The target is the Activator of Hsp90 ATPase homologue 1/2-like C-terminal domain-containing protein from Spirochaetia.

Target sequence: MALLDRTKEEVKAEIYEIEVIRAPIREVFDAMTNARIIDEWGAGPSRFQARPGGKYFFWDGEMSGMICEIQAPVRMMYTLREQWWDPDWKDSMVTWTFRELDRGTELILSHSGLPGRKVREAHREGWGEYFLGPLKAYLEYRR

Starting minibinder sequence: MKLTSAQQDALYKFLAPLYRALRFRALDLKQAGADPGEIQEVQDQVDAIEEWFRAFGKSDDNQ

Structure prediction before any mutation:
Amino acid sequence: MALLDRTKEEVKAEIYEIEVIRAPIREVFDAMTNARIIDEWGAGPSRFQARPGGKYFFWDGEMSGMICEIQAPVRMMYTLREQWWDPDWKDSMVTWTFRELDRGTELILSHSGLPGRKVREAHREGWGEYFLGPLKAYLEYRR
Amino acid sequence: MKLTSAQQDALYKFLAPLYRALRFRALDLKQAGADPGEIQEVQDQVDAIEEWFRAFGKSDDNQ
């Protein structure tokens, strides 16, 4: 039964990435939801109001949105738009799922609702280069 | 003049790092208390690139 089922986020995702980070689940979650830590690993200047309805931004507002759901330390969902997107374009949706492993954390990214192919491909490449890579390096290397 | 999808892809890839650098230059100037005209000049460049990105994002999605 569950072996063949996929989450709605996985099936709907235009971008779906899995990253394993060798750090405790709470540390991974805090590094993604605490603006001071976000600024340290490379997505600052940032703001992150870690509550439903809270606002956030990365890179001084280049990317921003509103937190829809947050269930520390296992899940969060927020809207995402870039500053330059046309106001008439709908925000995209990002879901992060965190699963505790014996030797780290499985971090799952699901990103959907992106406005067209060029933006989608840029975000597919950019998540690894500008977000997941630096985040993983911060959490693993500095320890 | 209308760019092909391939030309738009190449231009978008070239402009993306420049756009980021200009955004941070504007931020640095603001934090340093620079002349408003100097800040506005950089901001105009940022704004122009954003117009191109919006045009690319819409125009060739179905081509």

All structures and binding effects described here are computed, not measured in a laboratory.

## Design 1: positions 5 and 57

The binder changes from S to E at position 5, in helix 1, and G to A at position 57, in helix 2. Modelled with the target, this variant is seemingly a stronger binder. E5 replaces a hydrogen bond to target R117 with salt bridges to R117 and K118, while A57's methyl group rests against target W84 and W89, where glycine made little contact. Either substitution could be responsible, and both enter the template, the best design so far.

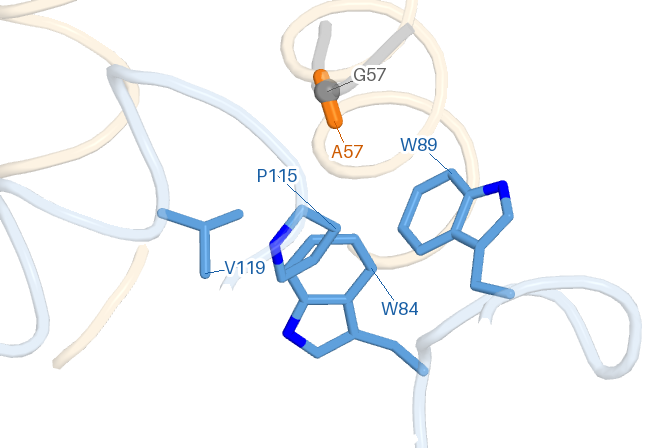
G to A at position 57 beside target W84 and W89, with the old side chain gray, the new one orange and target residues blue. Here and below, any dashes link polar atoms that lie close in one sampled model; the text goes by what most predictions agree on, which may be fewer bonds.

## Design 2: position 16

With A to K at position 16, in helix 1, the binder is predicted to engage the target more strongly than the template does. Alanine had no steady partner, but lysine reaches the acidic target residues E62 and E82. Its two salt bridges probably explain the gain, though binder K13 also picks up one with target E125. K16 joins the template.

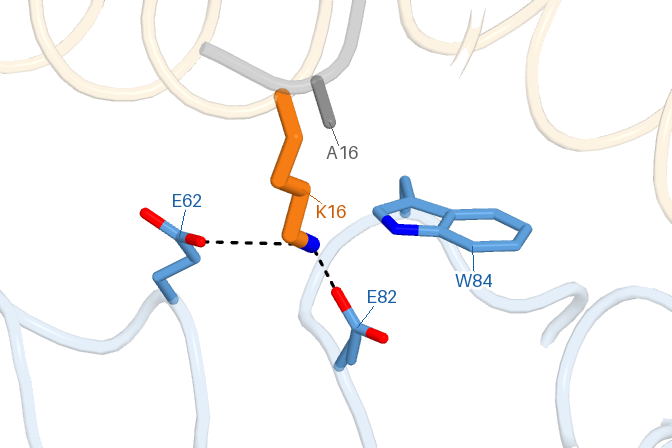
A to K at position 16, with target E62, E82 and W84.

## Design 3: positions 13 and 19

Introducing K to Q at position 13 and Y to W at position 19, both in helix 1, sharply decreases predicted affinity. Neutral Q13 gives up the salt bridge to target E125, while W19 contacts target E62 and W84 just as tyrosine did. The lost charge is a plausible cause, but the bulkier ring may share the blame.

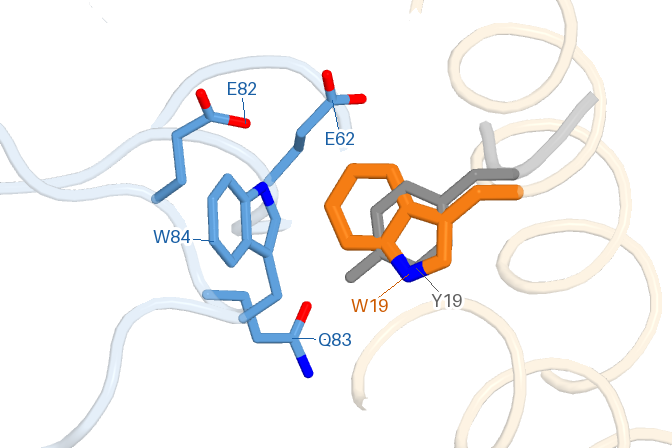
Y to W at position 19, with target E62, Q83 and W84.

## Design 4: position 5

E to P at position 5 has essentially no predicted effect on binding. Proline drops the salt bridge to target R117, but binder D61 forms one with that arginine, perhaps compensating. The template keeps E5.

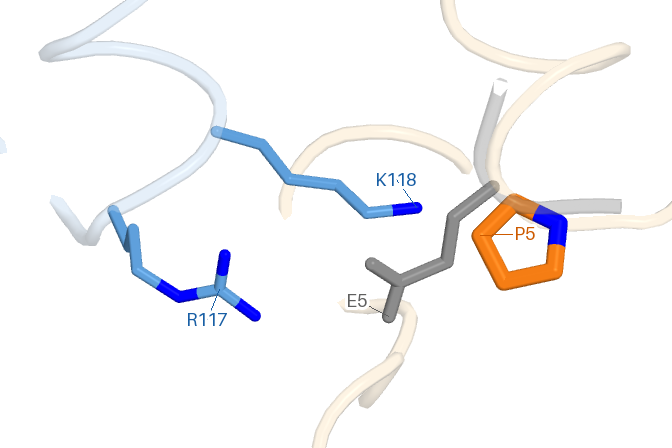
E to P at position 5, with target R117 and K118.

## Design 5: position 56

The variant with F to W at position 56, in helix 2, is predicted to bind more strongly than the template. Phenylalanine lay against target K118 alone. The larger indole also reaches target W84 and V119, and the residue's backbone hydrogen-bonds to K118. Fuller coverage of this nonpolar patch likely accounts for the gain, and W56 is carried forward.

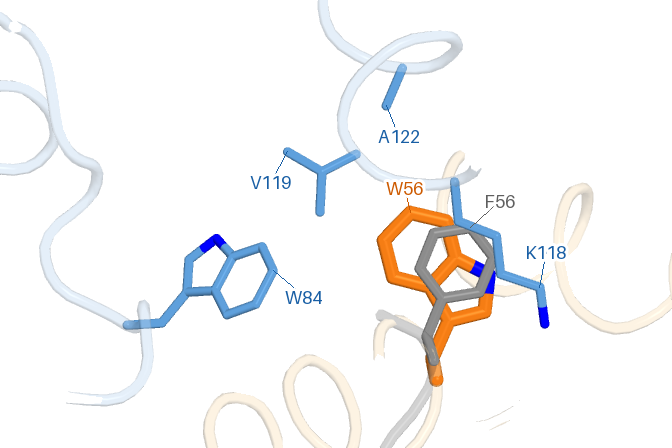
F to W at position 56, with target W84, K118 and V119.

## Design 6: positions 19 and 20

Helix 1 takes Y to H at position 19 and R to Y at position 20. In the modelled complex, this is seemingly a weaker binder. The smaller H19 only grazes target E62 and W84, and Y20 stays against target W59 but cannot replace arginine's salt bridge to E62. Either loss could matter.

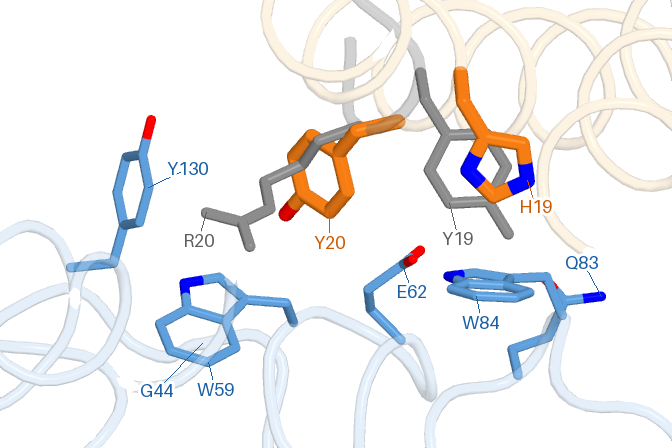
Y to H at position 19 and R to Y at position 20, with target W59, E62 and W84.

## Design 7: positions 27 and 57

With L to I at position 27, in helix 1, and A to M at position 57, the binder is expected to engage the target less strongly. I27 keeps leucine's contact with target D60. M57 extends to target P115 and V119, while binder W56 loses V119. The long side chain may crowd its neighbor, although the two substitutions are not separated.

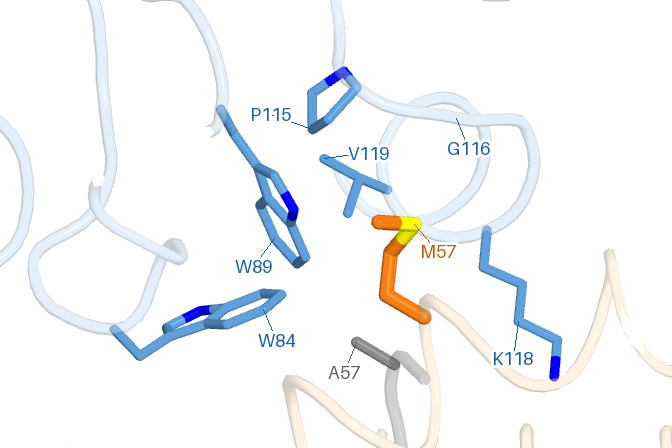
A to M at position 57, with target W84, W89, P115 and V119.

## Design 8: positions 16 and 50

Introducing K to R at position 16 and E to F at position 50, in helix 2, lowers predicted affinity. R16 abandons target E62 and E82 for Y130 and the backbone of A122, while F50 sits against target W84 as glutamate did. The missing salt bridges are the likelier cause, suggesting that arginine's positive charge does not make it a stand-in for lysine.

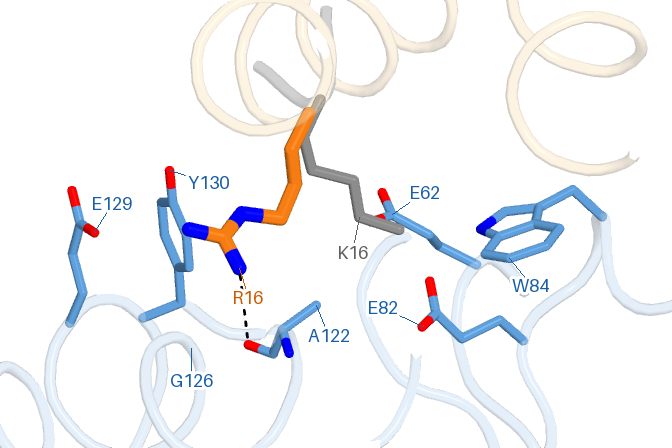
K to R at position 16, with target E62, E82, A122 and Y130.

## Design 9: positions 5 and 53

For E to Y at position 5 with F to I at position 53, in helix 2, the computed effect on binding is strongly unfavorable. Y5 loses the salt bridge to target R117. I53 still meets target W84, but without an aromatic face, and binder Y19 loses its contact with that tryptophan. Since proline was tolerated at position 5, suspicion falls mainly on I53.

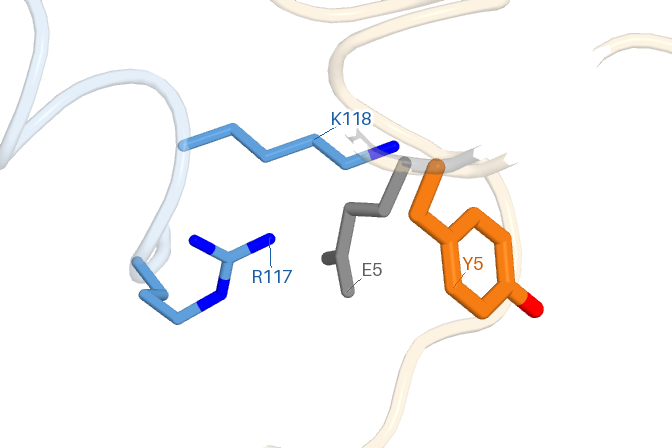
E to Y at position 5, with target R117 and K118.

## Design 10: position 19

The variant with Y to M at position 19 is expected to bind more weakly than the template. Methionine keeps the contact with target E62 but not W84, and binder R23 loses its salt bridge to E62. Tyrosine seems well shaped to span the two target residues.

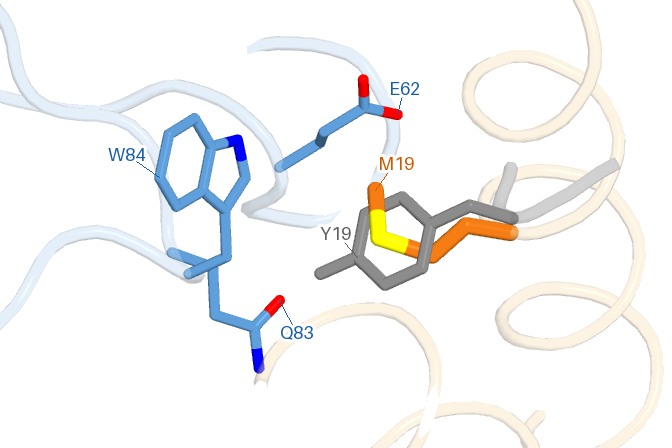
Y to M at position 19, with target E62, Q83 and W84.

## Design 11: position 53

Modelled with F to H at position 53, the binder is seemingly much weaker. Histidine stays against target W84 and even adds hydrogen bonds to it, so the contacts do not explain the drop. One possibility is that this spot needs a large nonpolar ring and pays a price for burying a polar one.

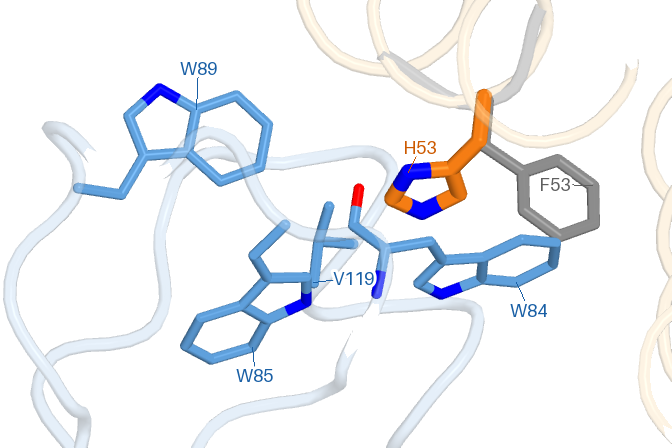
F to H at position 53, with target W84, W85 and W89.

## Design 12: position 23

With R to Y at position 23, in helix 1, the binder is predicted to hold the target less tightly. Arginine formed a salt bridge to target E62 and hydrogen bonds to Q83 and the backbone of W59 and D60. Tyrosine lies along the same region and makes backbone hydrogen bonds too, but apparently cannot make up for the missing charge.

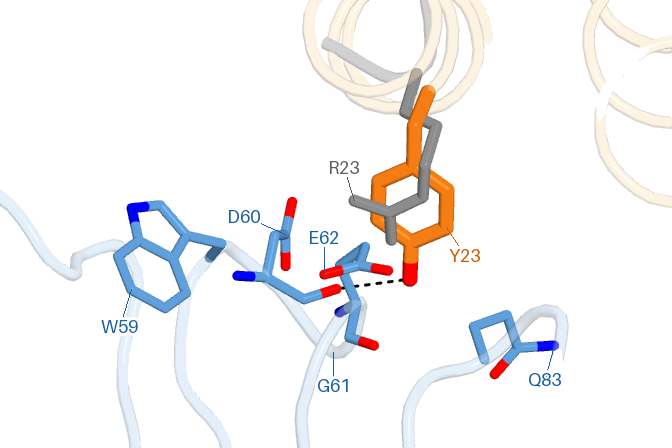
R to Y at position 23, with target W59, D60, E62 and Q83.

## Design 13: position 58

Introducing K to I at position 58, in helix 2, leaves predicted affinity about unchanged. Isoleucine preserves the contact with target W89 and gives up a salt bridge to D86, which therefore seems dispensable. The template retains K58.

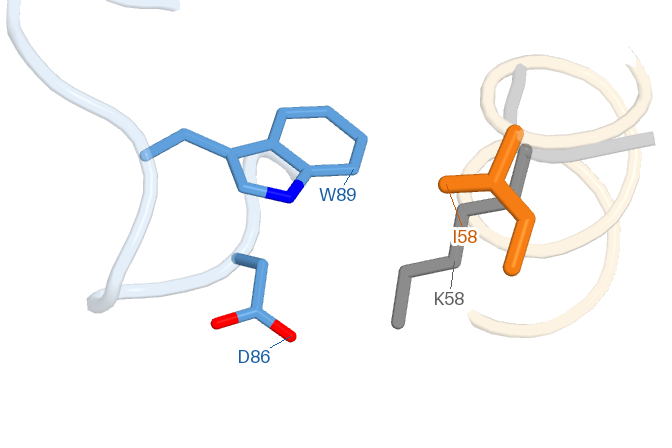
K to I at position 58, with target D86 and W89.

## Design 14: positions 27 and 56

The computed effect of L to Y at position 27 with W to Y at position 56 is unfavorable. Y27 only brushes target D60. Y56 contacts target K118 alone, as phenylalanine once did, losing W84 and V119. That fits a preference for the larger indole, though position 27 may contribute.

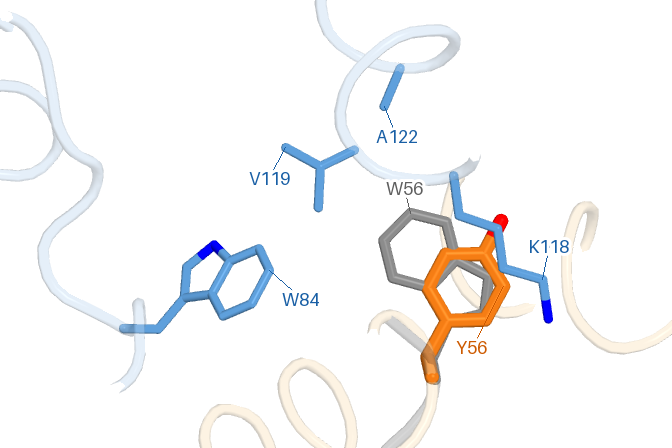
W to Y at position 56, with target W84, K118 and V119.

## Design 15: positions 23 and 59

The variant with R to M at position 23 and S to I at position 59, in helix 2, is predicted to show weaker binding than the template. M23 touches target E62 but makes none of arginine's polar bonds. I59 loses serine's hydrogen bond to target K118, and binder Q8 and W56 lose theirs too. Both sites shed polar contacts, so either could be responsible.

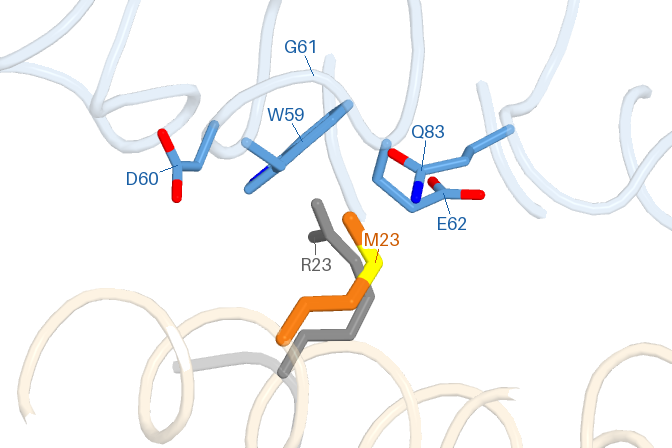
R to M at position 23, with target W59, D60, E62 and Q83.

## Design 16: position 12

Modelled with Y to F at position 12, in helix 1, the binder is seemingly no different in strength. Both rings rest on target A122, suggesting that the hydroxyl adds little. Y12 stays in the template.

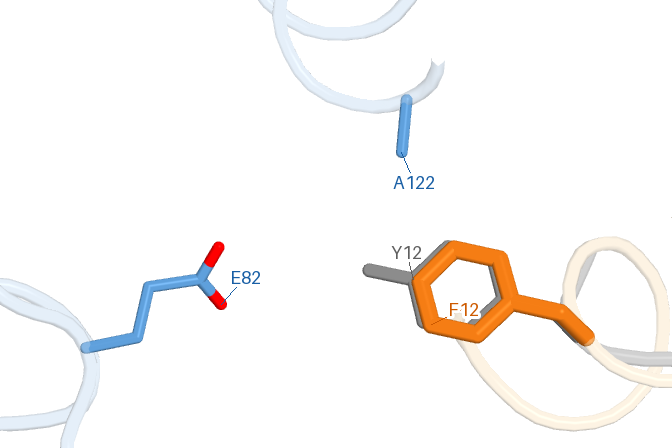
Y to F at position 12, with target E82 and A122.

## Design 17: position 57

With A to F at position 57, the binder is expected to engage the target less strongly. The ring adds contacts with target P115, G116 and V119, but elsewhere binder Y19 loses target W84 and binder R23 loses its salt bridge to target E62. As with methionine, extra bulk here appears to disturb the fit.

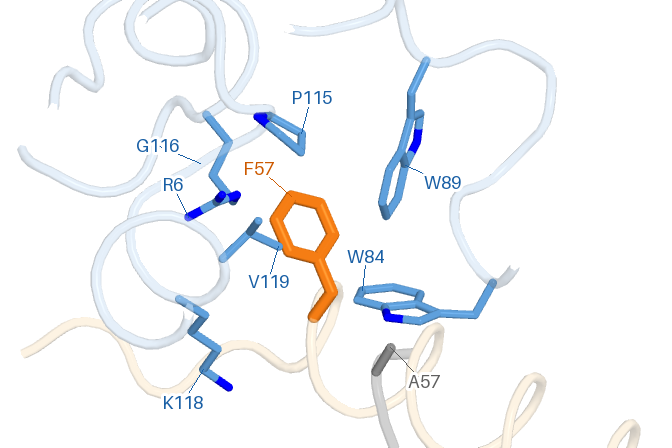
A to F at position 57, with target W84, W89, P115 and V119.

## Design 18: positions 53 and 57

Introducing F to I at position 53 and A to E at position 57 greatly decreases predicted affinity. I53 loses steady contact with the target, and E57 puts a negative charge near target E82. The binder shifts, breaking the contacts of its E5 and Q8 with target R117 and K118. Charge repulsion and the missing ring may both contribute.

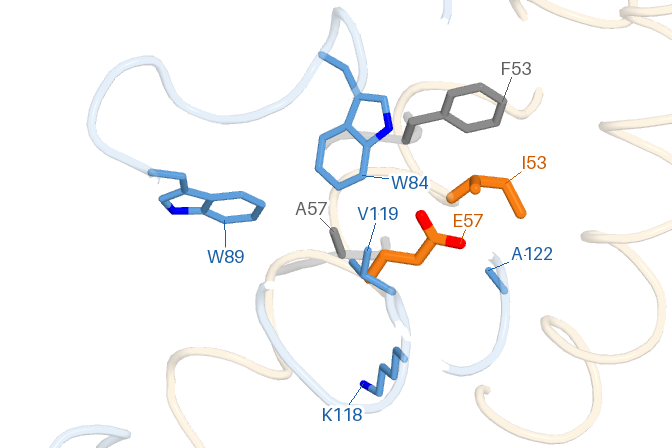
F to I at position 53 and A to E at position 57, with target W84, W89 and V119.

## What the target wants

The best design overall is design 5, which carries E5, K16, W56 and A57. It has a confidently modelled interface and is predicted to bind far better than the starting binder.

Final sequence: MKLTEAQQDALYKFLKPLYRALRFRALDLKQAGADPGEIQEVQDQVDAIEEWFRAWAKSDDNQ

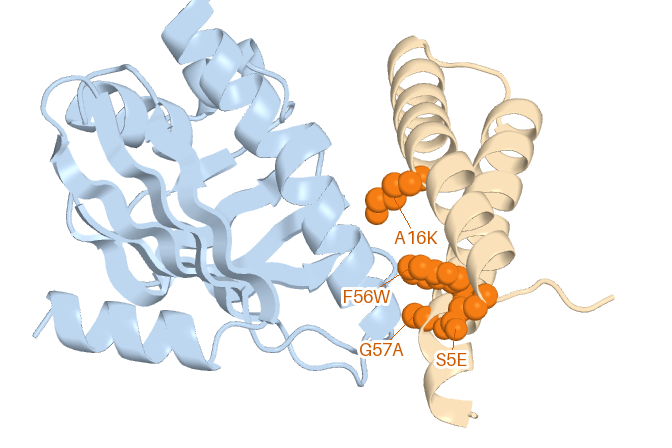
The final complex, with the target pale blue, the binder pale orange and side chains that differ from the start as orange spheres.

Along helix 1, the predictions favor positive side chains facing the target's acidic residues: K16 for E62 and E82, and R23 for E62 and the neighboring loop. K13 and R20 fit this pattern, though each was changed only alongside another residue. Tyrosine is preferred at position 19, between target E62 and W84.

Along helix 2, they favor nonpolar side chains of the right size around target W84: phenylalanine at 53, tryptophan at 56 to reach K118 and V119, and a small alanine at 57. There is more latitude at the binder's positions 5, 12 and 58, where proline, phenylalanine and isoleucine respectively are tolerated.

The predictions argue against removing the positive charges of helix 1, replacing F53 with a polar or branched residue, and putting bulk or negative charge at position 57. Extra contacts do not help when the side chain making them is a poor fit for its site.